# Side-chain changes in a minibinder against a Tsukamurella metallo-endopeptidase

## The target surface

The site on this ImmA/IrrE family metallo-endopeptidase from Tsukamurella poses a mixed chemical problem. Exposed tyrosines and aliphatic side chains lie among positive and negative charges, so a binder must cover nonpolar surface while accommodating charged groups and exposed backbone. All structures and binding outcomes described here are computed, and none comes from experiment.

Target sequence: MLYYRLRKELEASPLLRRQLDNLLESGGSVQYGKPGGGTYVNGGKDIYLDPKLNTGNNSVLAGMLAHELGHTLRPRPATPDGGLLGEADAALNNLTVAQEAAANGVQIAVSSGSSKNVAVYRAAYDEFVAAGKTAAAYEAAARKIADHWGVNESPSTCPTINYLQYYTKGC

Starting binder, 81 residues: MDDDDESDWEEIARAIAKLPPEGKEAARKIHELHLARLAAVPPPQSPLSPEAAREEVRWLNRIHRRHLERFLAEEERRRRQ

In silico complex, binder last:
């Protein structure tokens, strides 16, 4: 029931709608995962949402979906830094979707462990927009977000380590 | 049902019928995925209105058509190589 549940968010963000449709049209999936498994993308196309997101807060659910869809959009090297840049791609997609929805009067949350982190990501996104959304500006914003995310965010499955540690040696 | 939708499905069916066995098998798996998605529409809990269920099914039918169209376009590209 993902489409009906997120109808307001999908109508307010044509980008979110197109990304979701494109994932499914290519054989991908979106489903709730196991408790304790967090939210992630498997095989570049199968999105598993944390069951905790099944609480009726559609702003948060759409934000997490936009984040995970961002993982499906750009290849990054299979290295620790490539993993962090992948998180930046996800965050920038979440911010883009959230900005589009806000322009249509609908809130979509920016996924993060804290509001202080969101402020950093939003500032990087605003710089990207102000620079004219060029490829170079995108990569500069992704670099800033990846550096902050690696130190200041933790995987829900390994909350005692940060993403830099996670992408370096796992849990 | 839209008449354009019905004509599109007939064209898709004819294109699938022309595929070699492995292409027909891939199309069958796409169809099985669609049926699995449709089976998941009924809510595990109430209250899902009939209108919500119909909207979900309409969306899934659009996804399935476009999935098959992409698959067929990919098969055509492979044939040219």

The starting binder lays helix 3 across the site, from target M1 and Y4 to target E25 and S26. From helix 2, binder R37 hydrogen bonds to the backbone of target L24 and G28. Each candidate is made from, and compared with, the best design so far, called the template.

## Helix 2 and the adjoining loop

The first candidate changes P to D at position 47, in a binder loop, and is strongly favored by the calculation. Neither residue makes a lasting contact with the target, so contacts do not explain the gain. Replacing proline may relax the loop, or the added charge may suit the target's arginines. D47 enters the template.

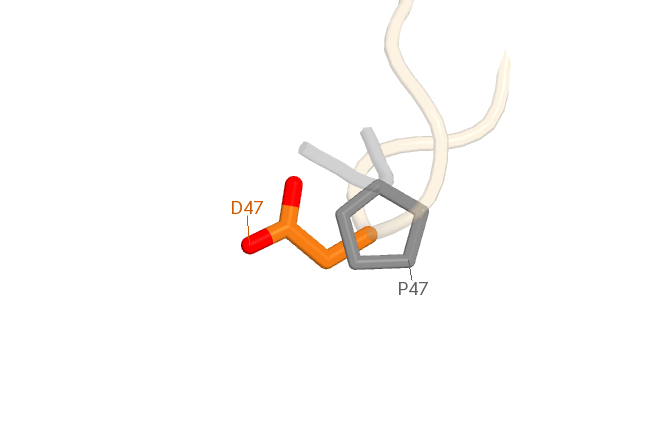
P to D at position 47, with the old side chain gray and the new one orange; target residues, blue in close-ups, are too distant to appear. The close-ups each come from a single predicted structure, whose polar contacts are dashed; the text goes by what most predictions agree on, which may be fewer bonds.

Changing L to R at position 35, in helix 2, leaves predicted binding about the same. Neither side chain engages the target, which probably explains the tolerance for a charge. The template keeps L35.

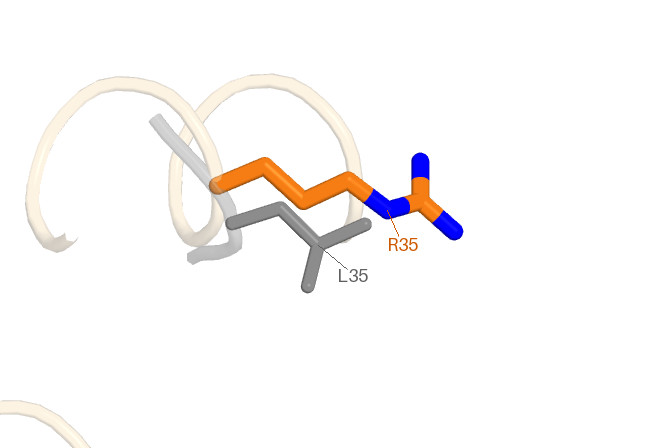
L to R at position 35, with no target residue near enough to draw.

With L to E at position 48, in the loop, the binder is predicted to bind more tightly. Leucine rests against target M1 and Y4, whereas glutamate keeps the Y4 contact and forms a salt bridge with target R5. Binder S49 gains a backbone hydrogen bond to target Y4, and binder A52 reaches target M1. Binder W59 trades target L20, D21 and L24 for R17. The new charge pair plausibly anchors the loop, and E48 is carried forward.

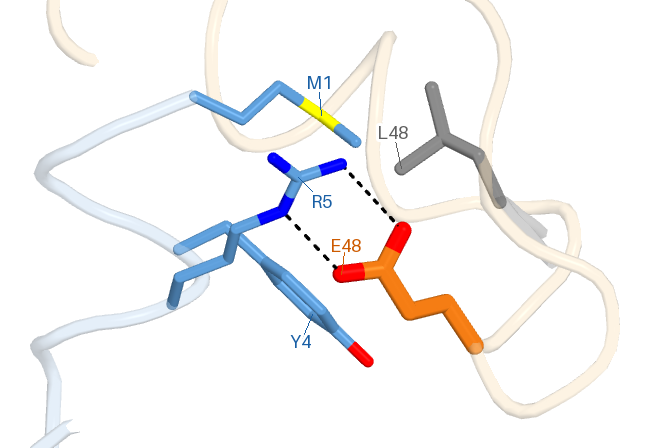
L to E at position 48 beside target M1, Y4 and R5, with the old binder overlaid on the new pose.

## The binder's N-terminal region and the start of helix 3

The calculation is indifferent to D to S at position 2. This part of the binder's N-terminal loop has no persistent target contact with either residue, and D2 stays.

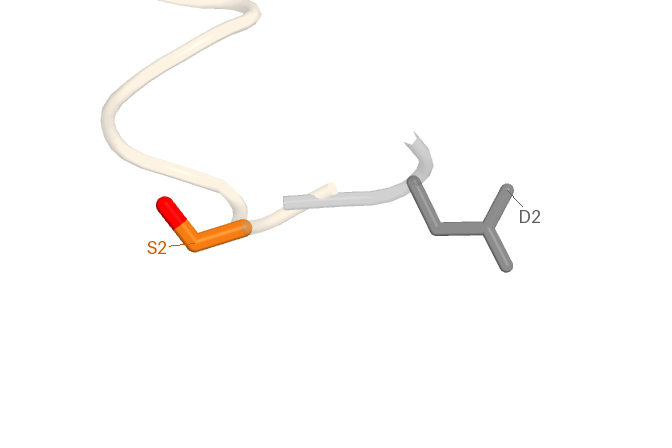
D to S at position 2, with the old binder overlaid on the new pose and no target residue in range.

A change of A to D at position 52, in helix 3, is expected to hurt. Alanine fits against target M1 and Y4. Aspartate keeps Y4 and pairs with target R7, as binder E55 now also does, but it loses M1, and binder S49 and E55 lose their contacts with target Y4. The added salt bridges apparently cannot repay the disturbed fit, so A52 remains.

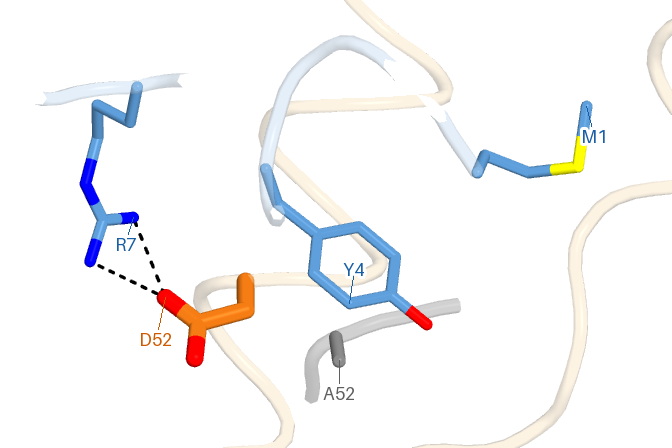
A to D at position 52, with target M1, Y4 and R7.

The candidate with R to A at position 14, in helix 1, is about as likely to bind as the template, by the model. Neither residue holds a contact with the target, and the change is not adopted.

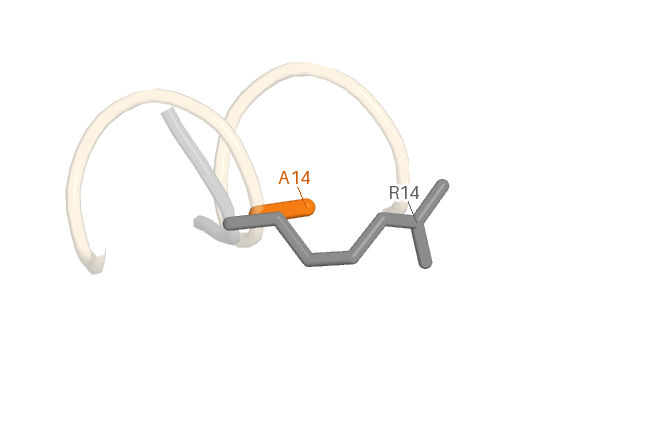
R to A at position 14, with no target residue close enough to show.

## Along helix 3

Changing R to L at position 62 is strongly disfavored by the calculation. The arginine sits near target R17, a seemingly repulsive arrangement, yet with leucine the binder adopts a different pose in which L62 meets target A135 and Y138. A new hydrophobic patch may encourage this alternative placement, although the original contacts do not reveal what arginine contributes. R62 is retained.

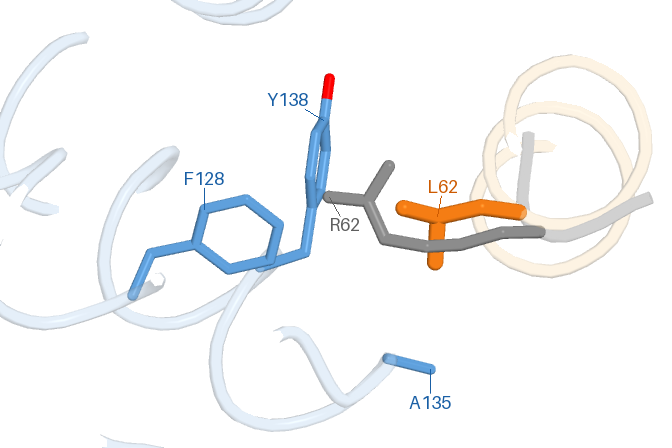
R to L at position 62 with target F128, A135 and Y138, the old binder superimposed on the new pose.

With R to H at position 70, the binder is predicted to bind more weakly. Arginine hydrogen bonds to target N22 and lies against target E25, forming a salt bridge. Histidine sustains none of these interactions, presumably because it is shorter and mostly uncharged. The template keeps R70.

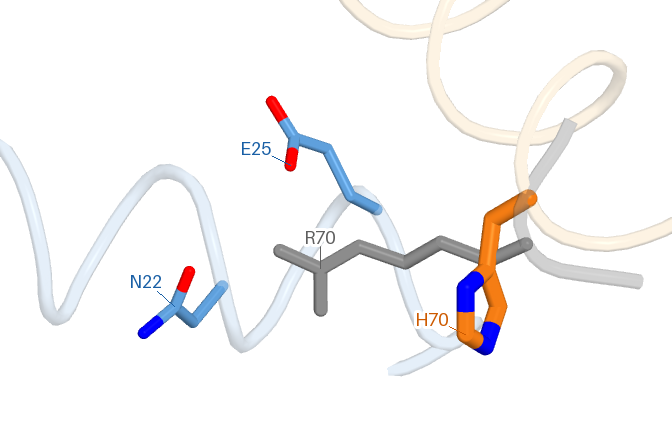
R to H at position 70, with target N22 and E25.

The change of E to S at position 56 makes the candidate far less likely to bind, by the model. Glutamate contacts target M1 and Y3 and hydrogen bonds to the backbone of target L2, Y3 and Y4. A carboxylate suits this spot because the first turn of a helix exposes unpaired amide groups. Serine, probably too short to cap that helix, only grazes Y4. The pose shifts, binder E48 loses its salt bridge to target R5, and the change is discarded.

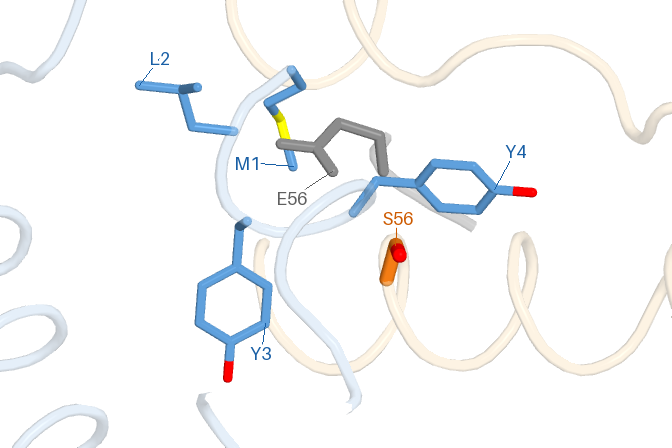
E to S at position 56, with target M1, L2, Y3 and Y4.

Changing A to R at position 52 is expected to hurt greatly. Arginine touches target Y4 but no longer M1. Binder E48 separates from target Y4 and R5, and binder L33 from target G27, although binder E55 and W59 gain polar contacts with target R7 and D21, respectively. Since larger residues of either charge are disfavored here, limited room is the likely cause. A52 stays.

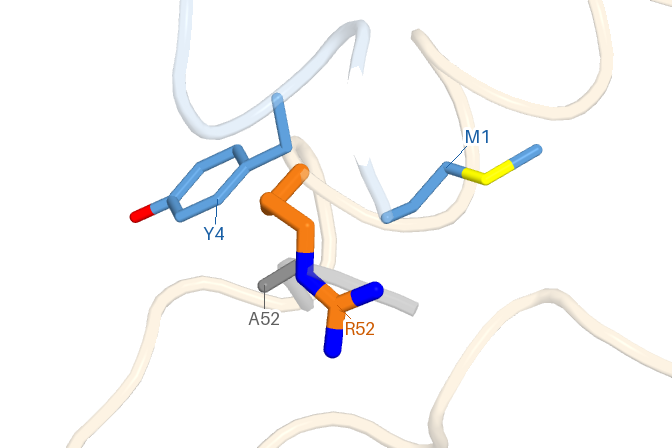
A to R at position 52, with target M1 and Y4.

## The contacts flanking helix 3

The calculation disfavors L to F at position 33, in helix 2. Both residues lie against target G27, but the hydrogen bond from binder S49 to target Y4 disappears. The local contact does not explain the result, though a rigid ring may alter how the binder seats. L33 is kept.

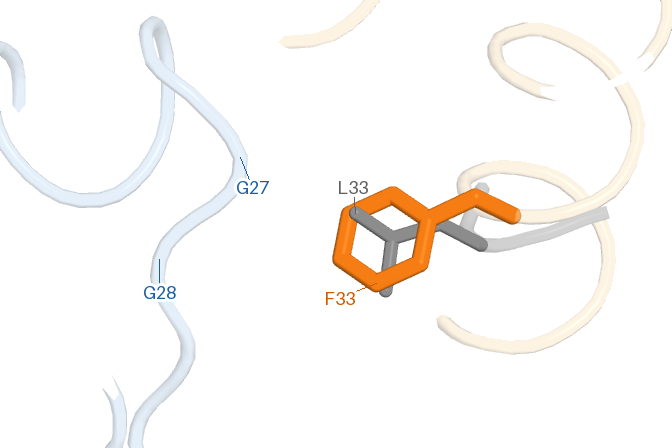
L to F at position 33, with target G27 and G28.

Changing L to M at position 33 has little effect on predicted binding. Methionine preserves the contact with target G27, suggesting that a flexible nonpolar chain fits this glycine surface about as well as leucine does. The template is unchanged.

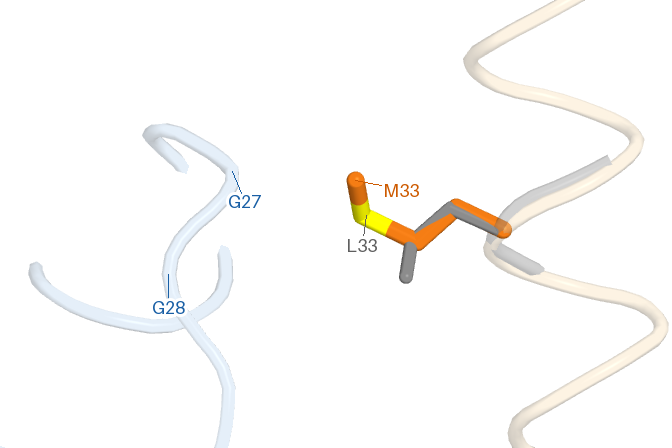
L to M at position 33, with target G27 and G28.

The candidate carrying E to A at position 48 is predicted to bind more weakly. Alanine gives up target Y4 and the salt bridge to R5, and merely brushes target M1. Binder S49 loses its hydrogen bond, binder V41 leaves target M1, and binder W59 returns to its starting partners. Glutamate is thus preferred to both leucine and alanine, which supports a role for its charge, and it remains in the template.

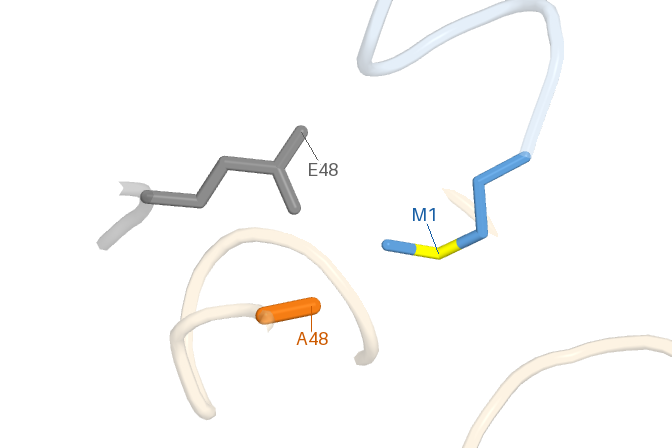
E to A at position 48 near target M1, with the old binder overlaid on the new pose.

## The face of helix 3 opposite the target's tyrosines

By the model, I to Y at position 63 leaves the binder much less likely to bind. Isoleucine nestles among target Y3, D21, L24 and E25. Tyrosine retains only Y3, and the binder docks differently, suggesting that the ring is too large for this space. I63 is retained.

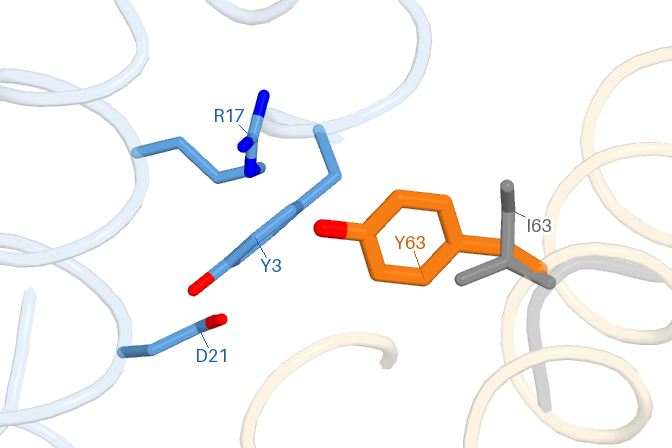
I to Y at position 63 with target Y3, R17 and D21, the old binder superimposed on the new pose.

Much weaker binding is predicted for W to D at position 59. Tryptophan lies against target Y3 and R17. Aspartate still touches Y3 and forms a salt bridge with R17, but the pose moves, and binder V41, S49 and H67 lose contacts with target M1, Y4 and S26, respectively. A charge pair seems a poor substitute for the broad indole surface, and W59 stays.

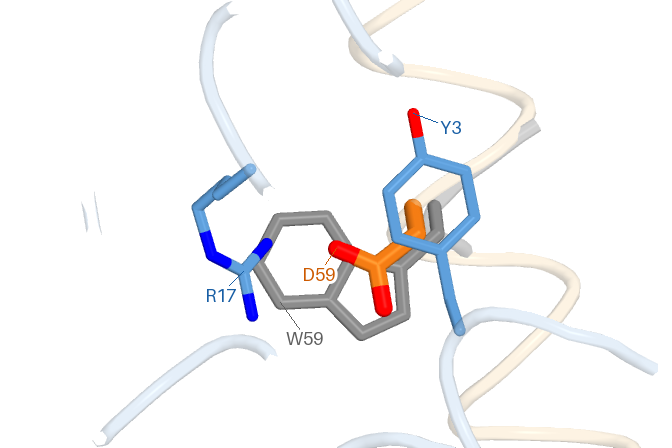
W to D at position 59, with target Y3 and R17.

Changing E to Q at position 55 is expected neither to help nor to hurt. Both side chains lean on target Y4, so the contact appears not to require a charge. The template keeps E55.

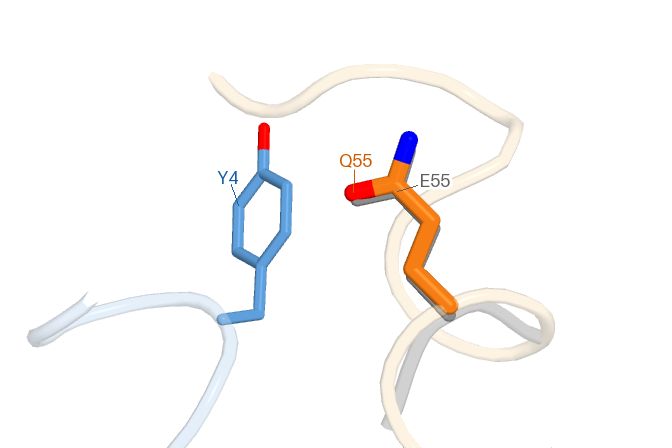
E to Q at position 55, with target Y4.

## The complete interface

The best design combines P to D at position 47 with L to E at position 48, and is strongly favored over the starting binder by the calculation. Its interface is predicted with confidence.

Final binder: MDDDDESDWEEIARAIAKLPPEGKEAARKIHELHLARLAAVPPPQSDESPEAAREEVRWLNRIHRRHLERFLAEEERRRRQ

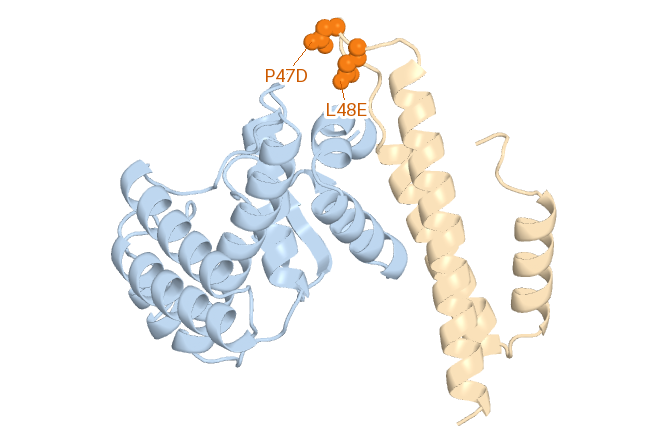
The final complex, with the target pale blue, the binder pale orange and the side chains that differ from the start as orange spheres.

The predictions favor a binder that grips the start of the target's first helix. Binder E56 caps the backbone, a small A52 fits against target M1 and Y4, and binder E48 pairs with target R5. Aspartate is preferred to proline at binder position 47, although it has no steady partner.

Farther along, the model favors a broad aromatic at binder position 59, a compact aliphatic residue at 63, and arginine at 70 to reach target N22 and E25. Leucine or methionine serves at binder position 33. Binder R37, R66 and H67 also contact the target but are untested, while the changes at binder positions 2, 14, 35 and 55 make little difference.

The predictions argue against adding bulk at binder positions 52 and 63, placing an aromatic ring at 33, shortening the side chains at 48, 56, 59 and 70, or making 62 hydrophobic. At this site, a new salt bridge or the removal of an apparent repulsion is not expected to help if it disrupts the surrounding fit.